# Side-chain swaps in a minibinder against an Arthrobacter Rv3235 family protein

A leucine on a target helix, reached by both helices of the binder, sits at the centre of the site examined here. The target is an Rv3235 family protein from Arthrobacter, possibly a single domain of it, and the binder has 63 residues. All structures are computed, and every statement about binding rests on a prediction for the interface rather than a measurement.

Target sequence: MSQLKGQVHRLVQAIMEALNGSRPLQQLSRWMEPELFASLQLRRALVQESQEHFGRSRPSPYADAHVQSVHAQCPTSQIVEATAVVRCRKRTRAVAIRMEARRTSWIVTALEIG

Starting binder: EDSLTKEELKAYKSLLREQAKILKEEGSSEAKMFIKAILAVAGDLGTKEEVEELKKVVKEVLK

In the starting model, that leucine, L46, meets binder residues Y12 from the first helix and I38 and V41 from the second. The target's L42 extends the nonpolar surface, and charged side chains lie around it, among them E35, E49, R58, R91, R93 and E112. Each mutant is built from, and compared with, the best design so far, called the parent sequence.

## 1. E8→Q and E30→K

Swapping E8→Q together with E30→K is predicted to diminish binding sharply. In the parent sequence, binder E8 forms a hydrogen bond with target S50 and a salt bridge with R58, while binder E30 rests against target E35. The mutant cannot be placed reliably on the target. Glutamine gives up the charge that pairs with R58, which may matter, but the effects of the two swaps cannot be separated. Neither is kept.

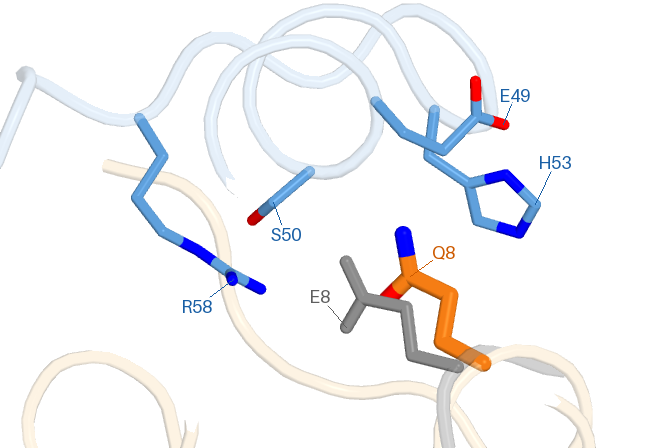
The E8→Q swap near target E49, S50, H53 and R58, with the old side chain in gray, the new one in orange and target residues in blue. Only one of the repeated predictions is pictured each time, with dashes for its possible hydrogen bonds; the text follows the consensus of the predictions, so the two can differ.

## 2. Y12→F

The Y12→F mutant is predicted to bind far more weakly. Binder Y12 lies against target L46, and with phenylalanine there the model finds no dependable binding arrangement. The swap preserves the ring and removes only the hydroxyl, which has no identified partner on the target, so the contacts do not explain the loss. Tyrosine stays.

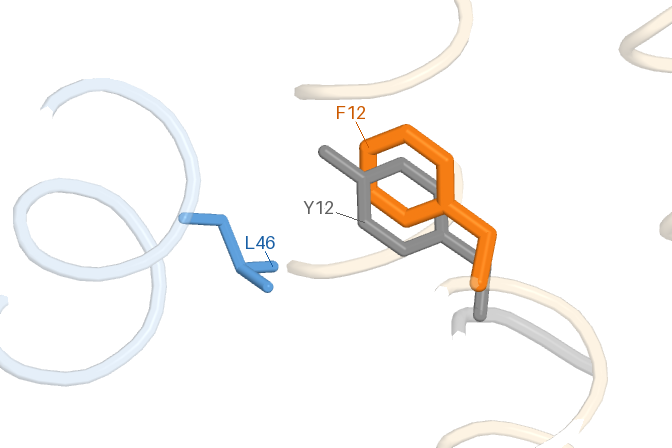
The Y12→F swap beside target L46.

## 3. M33→K and F34→V

The pair M33→K and F34→V is predicted to be strongly deleterious. Binder M33 touches target E35 and L36, and binder F34 spreads across A38, S39 and L42. No credible complex emerges for the mutant. Lysine brings a charge next to a leucine, and valine covers much less surface than a phenyl ring, so either could be responsible. Both are discarded.

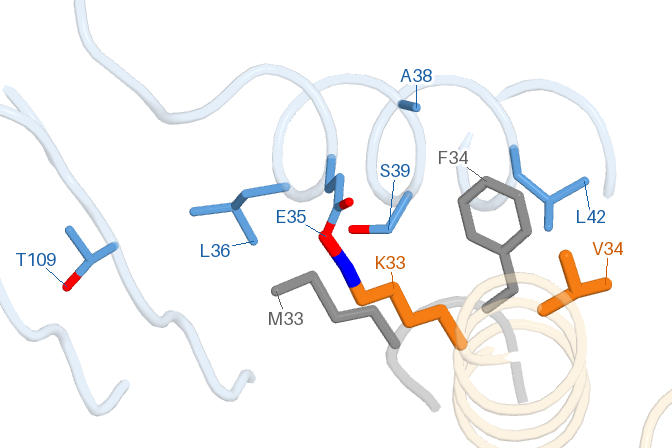
The M33→K and F34→V swaps with target E35, L36, A38, S39 and L42.

## 4. L45→D

L45→D is predicted to be roughly neutral. Binder L45 originally leans on R58 and P61 in a target loop. The mutant docks differently, with D45 touching target H71 and hydrogen bonding to it. Because the binder has moved, the result does not show that aspartate suits the original location. The parent sequence keeps its leucine.

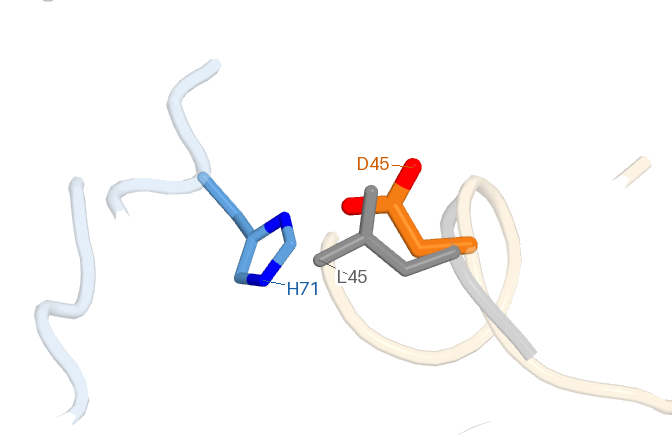
The L45→D swap with target H71.

## 5. I38→L

With I38→L, the binder is predicted to bind much more weakly. Binder I38 sits against target L42 and L46, in the middle of the nonpolar surface, whereas the mutant has no well-defined position on the target. The two side chains are isomers, but isoleucine branches closer to the backbone. This suggests that shape matters here as well as hydrophobicity. The swap is rejected.

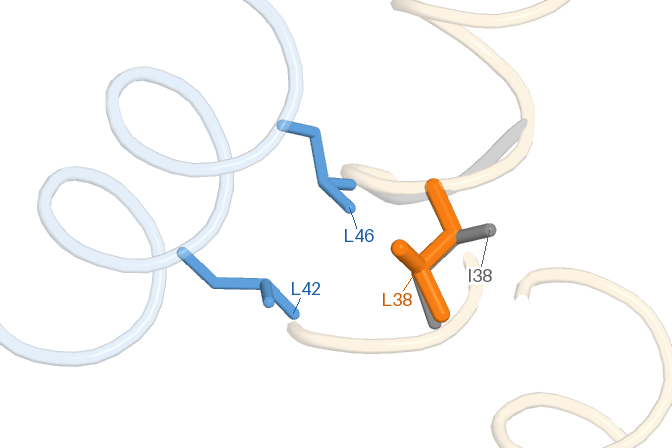
The I38→L swap next to target L42 and L46.

## 6. M33→I and G43→K

Together, M33→I and G43→K are predicted to boost binding. Binder I33 meets target E35 and L36 just as methionine did, and binder position 43 has no persistent target contact as either glycine or lysine. Elsewhere, binder I38 loses touch with L46, and binder V41 with V47.

The contacts therefore offer no clear reason for the gain. Isoleucine is less flexible than methionine, and lysine favors a helix more than glycine does, so either might steady the second helix. Neither can be credited alone, and both enter the parent sequence.

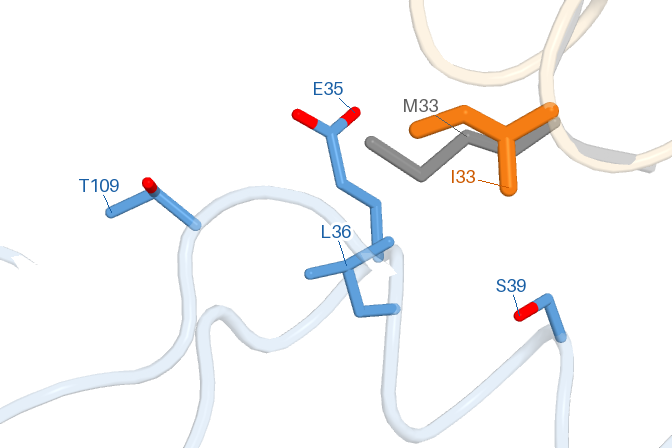
The M33→I swap with target E35, L36, S39 and T109.

## 7. K63→Q

K63→Q is predicted to be beneficial. This is the binder's C-terminal residue, and it makes no lasting contact with the target before or after the swap. Removing a positive charge could be mildly helpful opposite an arginine-rich site, but no contact supports that explanation. Q63 is carried forward.

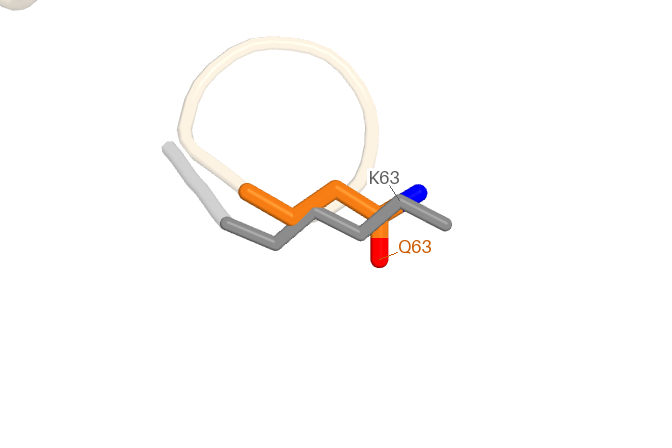
The K63→Q swap, with no target residue near enough to be drawn.

## 8. E1→D

E1→D is predicted to diminish binding severely. The binder's N-terminal glutamate has no regular partner on the target, and aspartate keeps the charge while shortening the side chain by one carbon. Even so, the mutant yields no trustworthy complex. The contacts cannot account for this, and it may reflect a fragile prediction more than a chemical requirement. E1 remains.

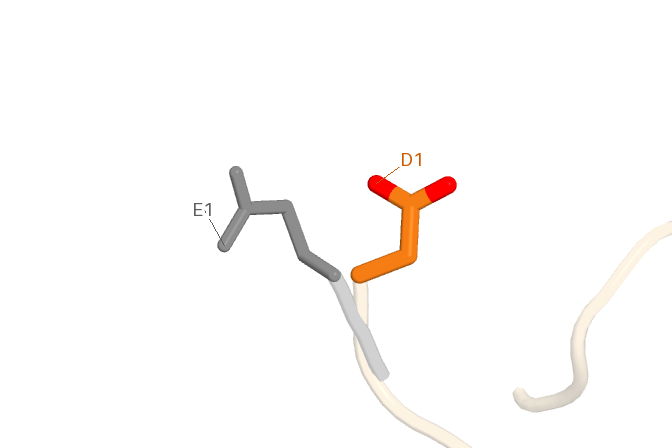
The E1→D swap, which has no target residue close enough to show.

## 9. L23→Y and D44→S

The mutant carrying L23→Y and D44→S is predicted to bind far more weakly. Binder L23 does not consistently touch the target, while binder D44 lies against P61 and forms salt bridges with R91 and R93. The mutant's placement is unresolved. Serine cannot replace the charge pairing, which is a plausible cause, but a bulky tyrosine could also disturb the binder's own fold. Neither swap is adopted.

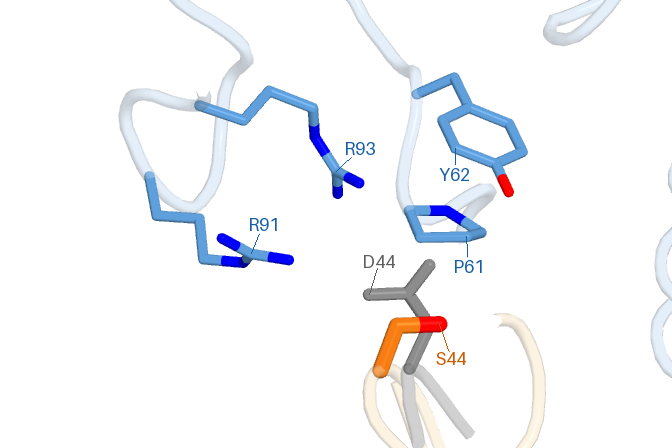
The D44→S swap with target P61, Y62, R91 and R93.

## 10. L45→W

L45→W is predicted to be highly deleterious. In the current parent sequence, binder L45 contacts target P61, and with tryptophan the model no longer settles on a binding mode. The large indole ring may not fit beside this loop. Since aspartate here also fails to preserve the original arrangement, a medium-sized nonpolar side chain appears to suit it best. Leucine is retained.

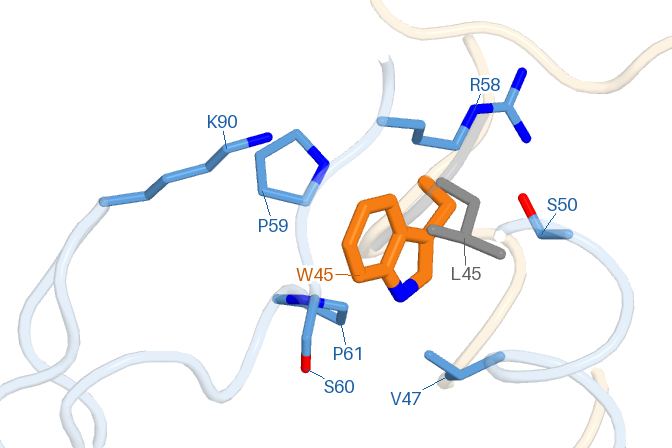
The L45→W swap among target V47, S50, R58, P61 and K90.

## 11. A11→K

A11→K is predicted to boost binding substantially. Binder A11 makes no sustained contact with the target, but lysine reaches from the first helix to form a salt bridge with target E49. Its length and positive charge probably recruit an acidic group that alanine cannot reach, right beside the contact between binder Y12 and target L46. K11 joins the parent sequence.

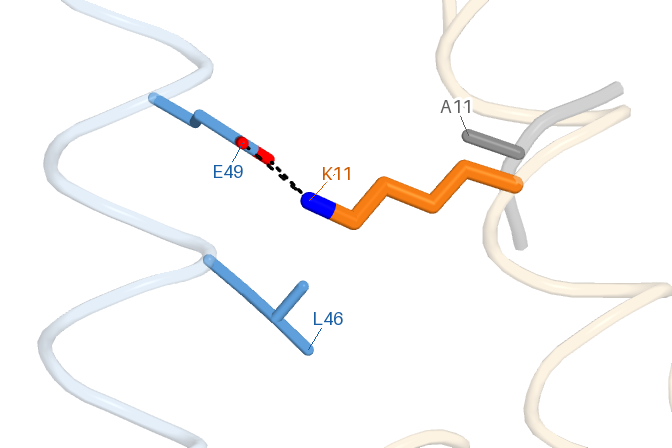
The A11→K swap with target L46 and E49.

## 12. E30→L

The E30→L mutant is predicted to bind much more weakly. Binder E30 lies against target E35, whereas L30 contacts A96 in a different docking arrangement. An exposed leucine may draw the binder toward another, less favorable surface. Although two neighboring glutamates look like a poor match, neither mutant that replaces E30 is predicted to improve binding. The glutamate stays.

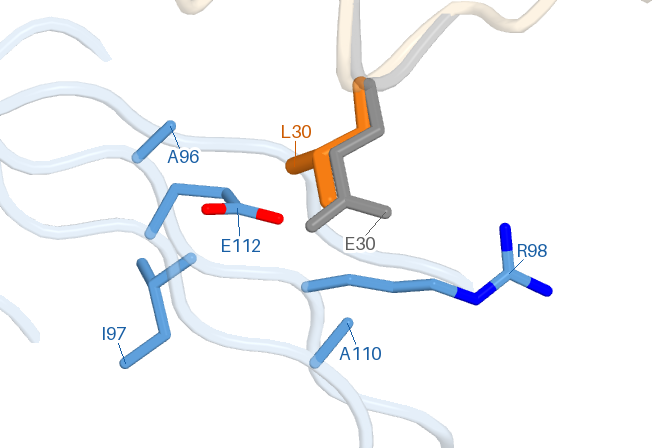
The E30→L swap with target A96, I97, R98, A110 and E112.

## 13. K11→Y

K11→Y is predicted to diminish binding greatly. The salt bridge from binder K11 to target E49 gives way to a hydrogen bond, and the tyrosine ring also meets target F54. Other contacts shift: binder I33, A37 and I38 gain target S39, L42 and L46, respectively, while binder T5, Y12 and E30 lose target F54, L46 and E35.

The new contacts evidently do not compensate for those given up. Taken with the alanine comparison, this suggests that position 11 benefits from a positive charge more than from bulk. Lysine is kept.

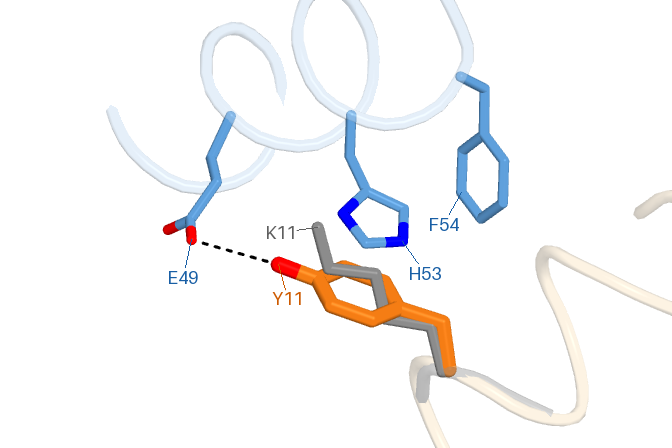
The K11→Y swap with target E49, H53 and F54.

## 14. F34→W and L45→D

Combining F34→W with L45→D is predicted to be strongly deleterious. In the parent sequence, binder F34 covers target A38, S39 and L42, and binder L45 touches P61. The mutant has no convincing docked structure. L45→D alone is about neutral in an earlier background, which casts suspicion on the larger ring at position 34. However, the aspartate also repositions that earlier binder, so the cause remains uncertain. Both swaps are dropped.

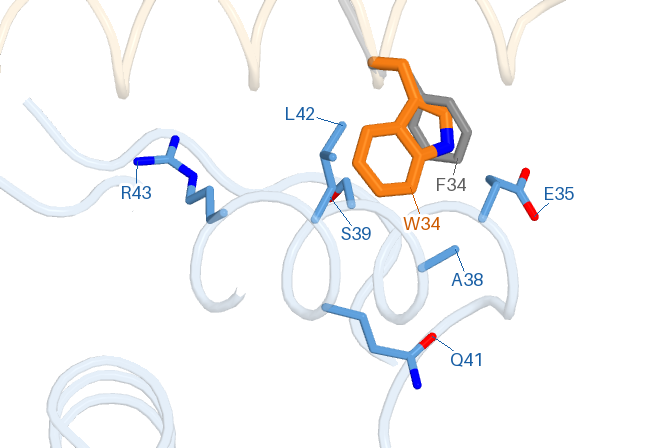
The F34→W swap with target A38, S39, L42 and R43.

## 15. D44→A

With D44→A, the binder is predicted to bind more weakly. Alanine preserves the contact with target P61 but loses the salt bridges to R91 and R93, and binder V41 regains contact with target V47. This single swap supports the inference that the negative charge at position 44 contributes, in keeping with the serine-containing mutant. D44 is retained.

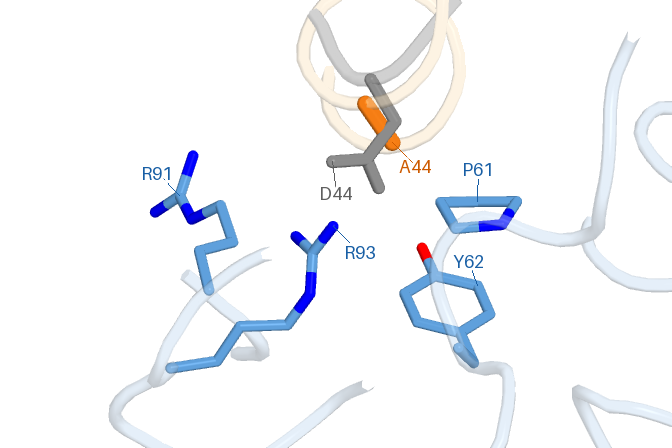
The D44→A swap with target P61, Y62, R91 and R93.

## 16. E7→M

E7→M is predicted to leave binding essentially unchanged. Neither glutamate nor methionine at this position in the binder's first helix holds a contact with the target, which is consistent with the neutral result. The parent sequence is left as it is.

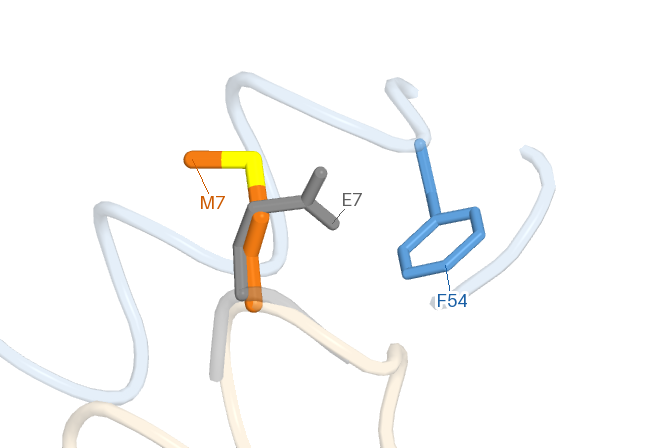
The E7→M swap near target F54.

## The best design and what the target favors

The best design is the mutant from section 11, which carries A11→K, M33→I, G43→K and K63→Q. It is predicted to bind far more tightly than the starting binder, and its interface is modelled with confidence.

Final binder: EDSLTKEELKKYKSLLREQAKILKEEGSSEAKIFIKAILAVAKDLGTKEEVEELKKVVKEVLQ

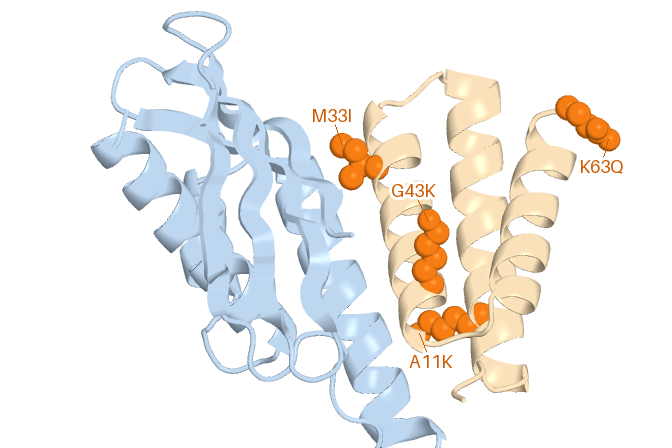
The final complex, with the target in pale blue, the binder in pale orange and side chains that differ from the start as orange spheres.

The predictions favor closely fitted, largely nonpolar side chains along the target helix. Binder Y12 covers L46, F34 covers A38, S39 and L42, and I38 meets L42. Binder I33 lies against E35 and L36, V41 against R43 and L46, and L45 against the loop residue P61.

Around this core, the predictions favor complementary charges. The best evidence is for a lysine at binder position 11 facing target E49 and an aspartate at position 44 facing R91 and R93. Binder K36 pairs with E112, and binder D2 with R58 and K90, though neither is tested by a swap. Binder E8 hydrogen bonds to S50, the backbone of binder S3 to R58, and binder T5 rests on F54.

The predictions argue against removing the charge at binder position 11 or 44, placing tryptophan at 45, or replacing the glutamate at 30 with leucine. They also discourage resizing F34, although that evidence comes only from paired swaps. Even conservative changes in the core, such as Y12→F and I38→L, are predicted to cost much of the binding.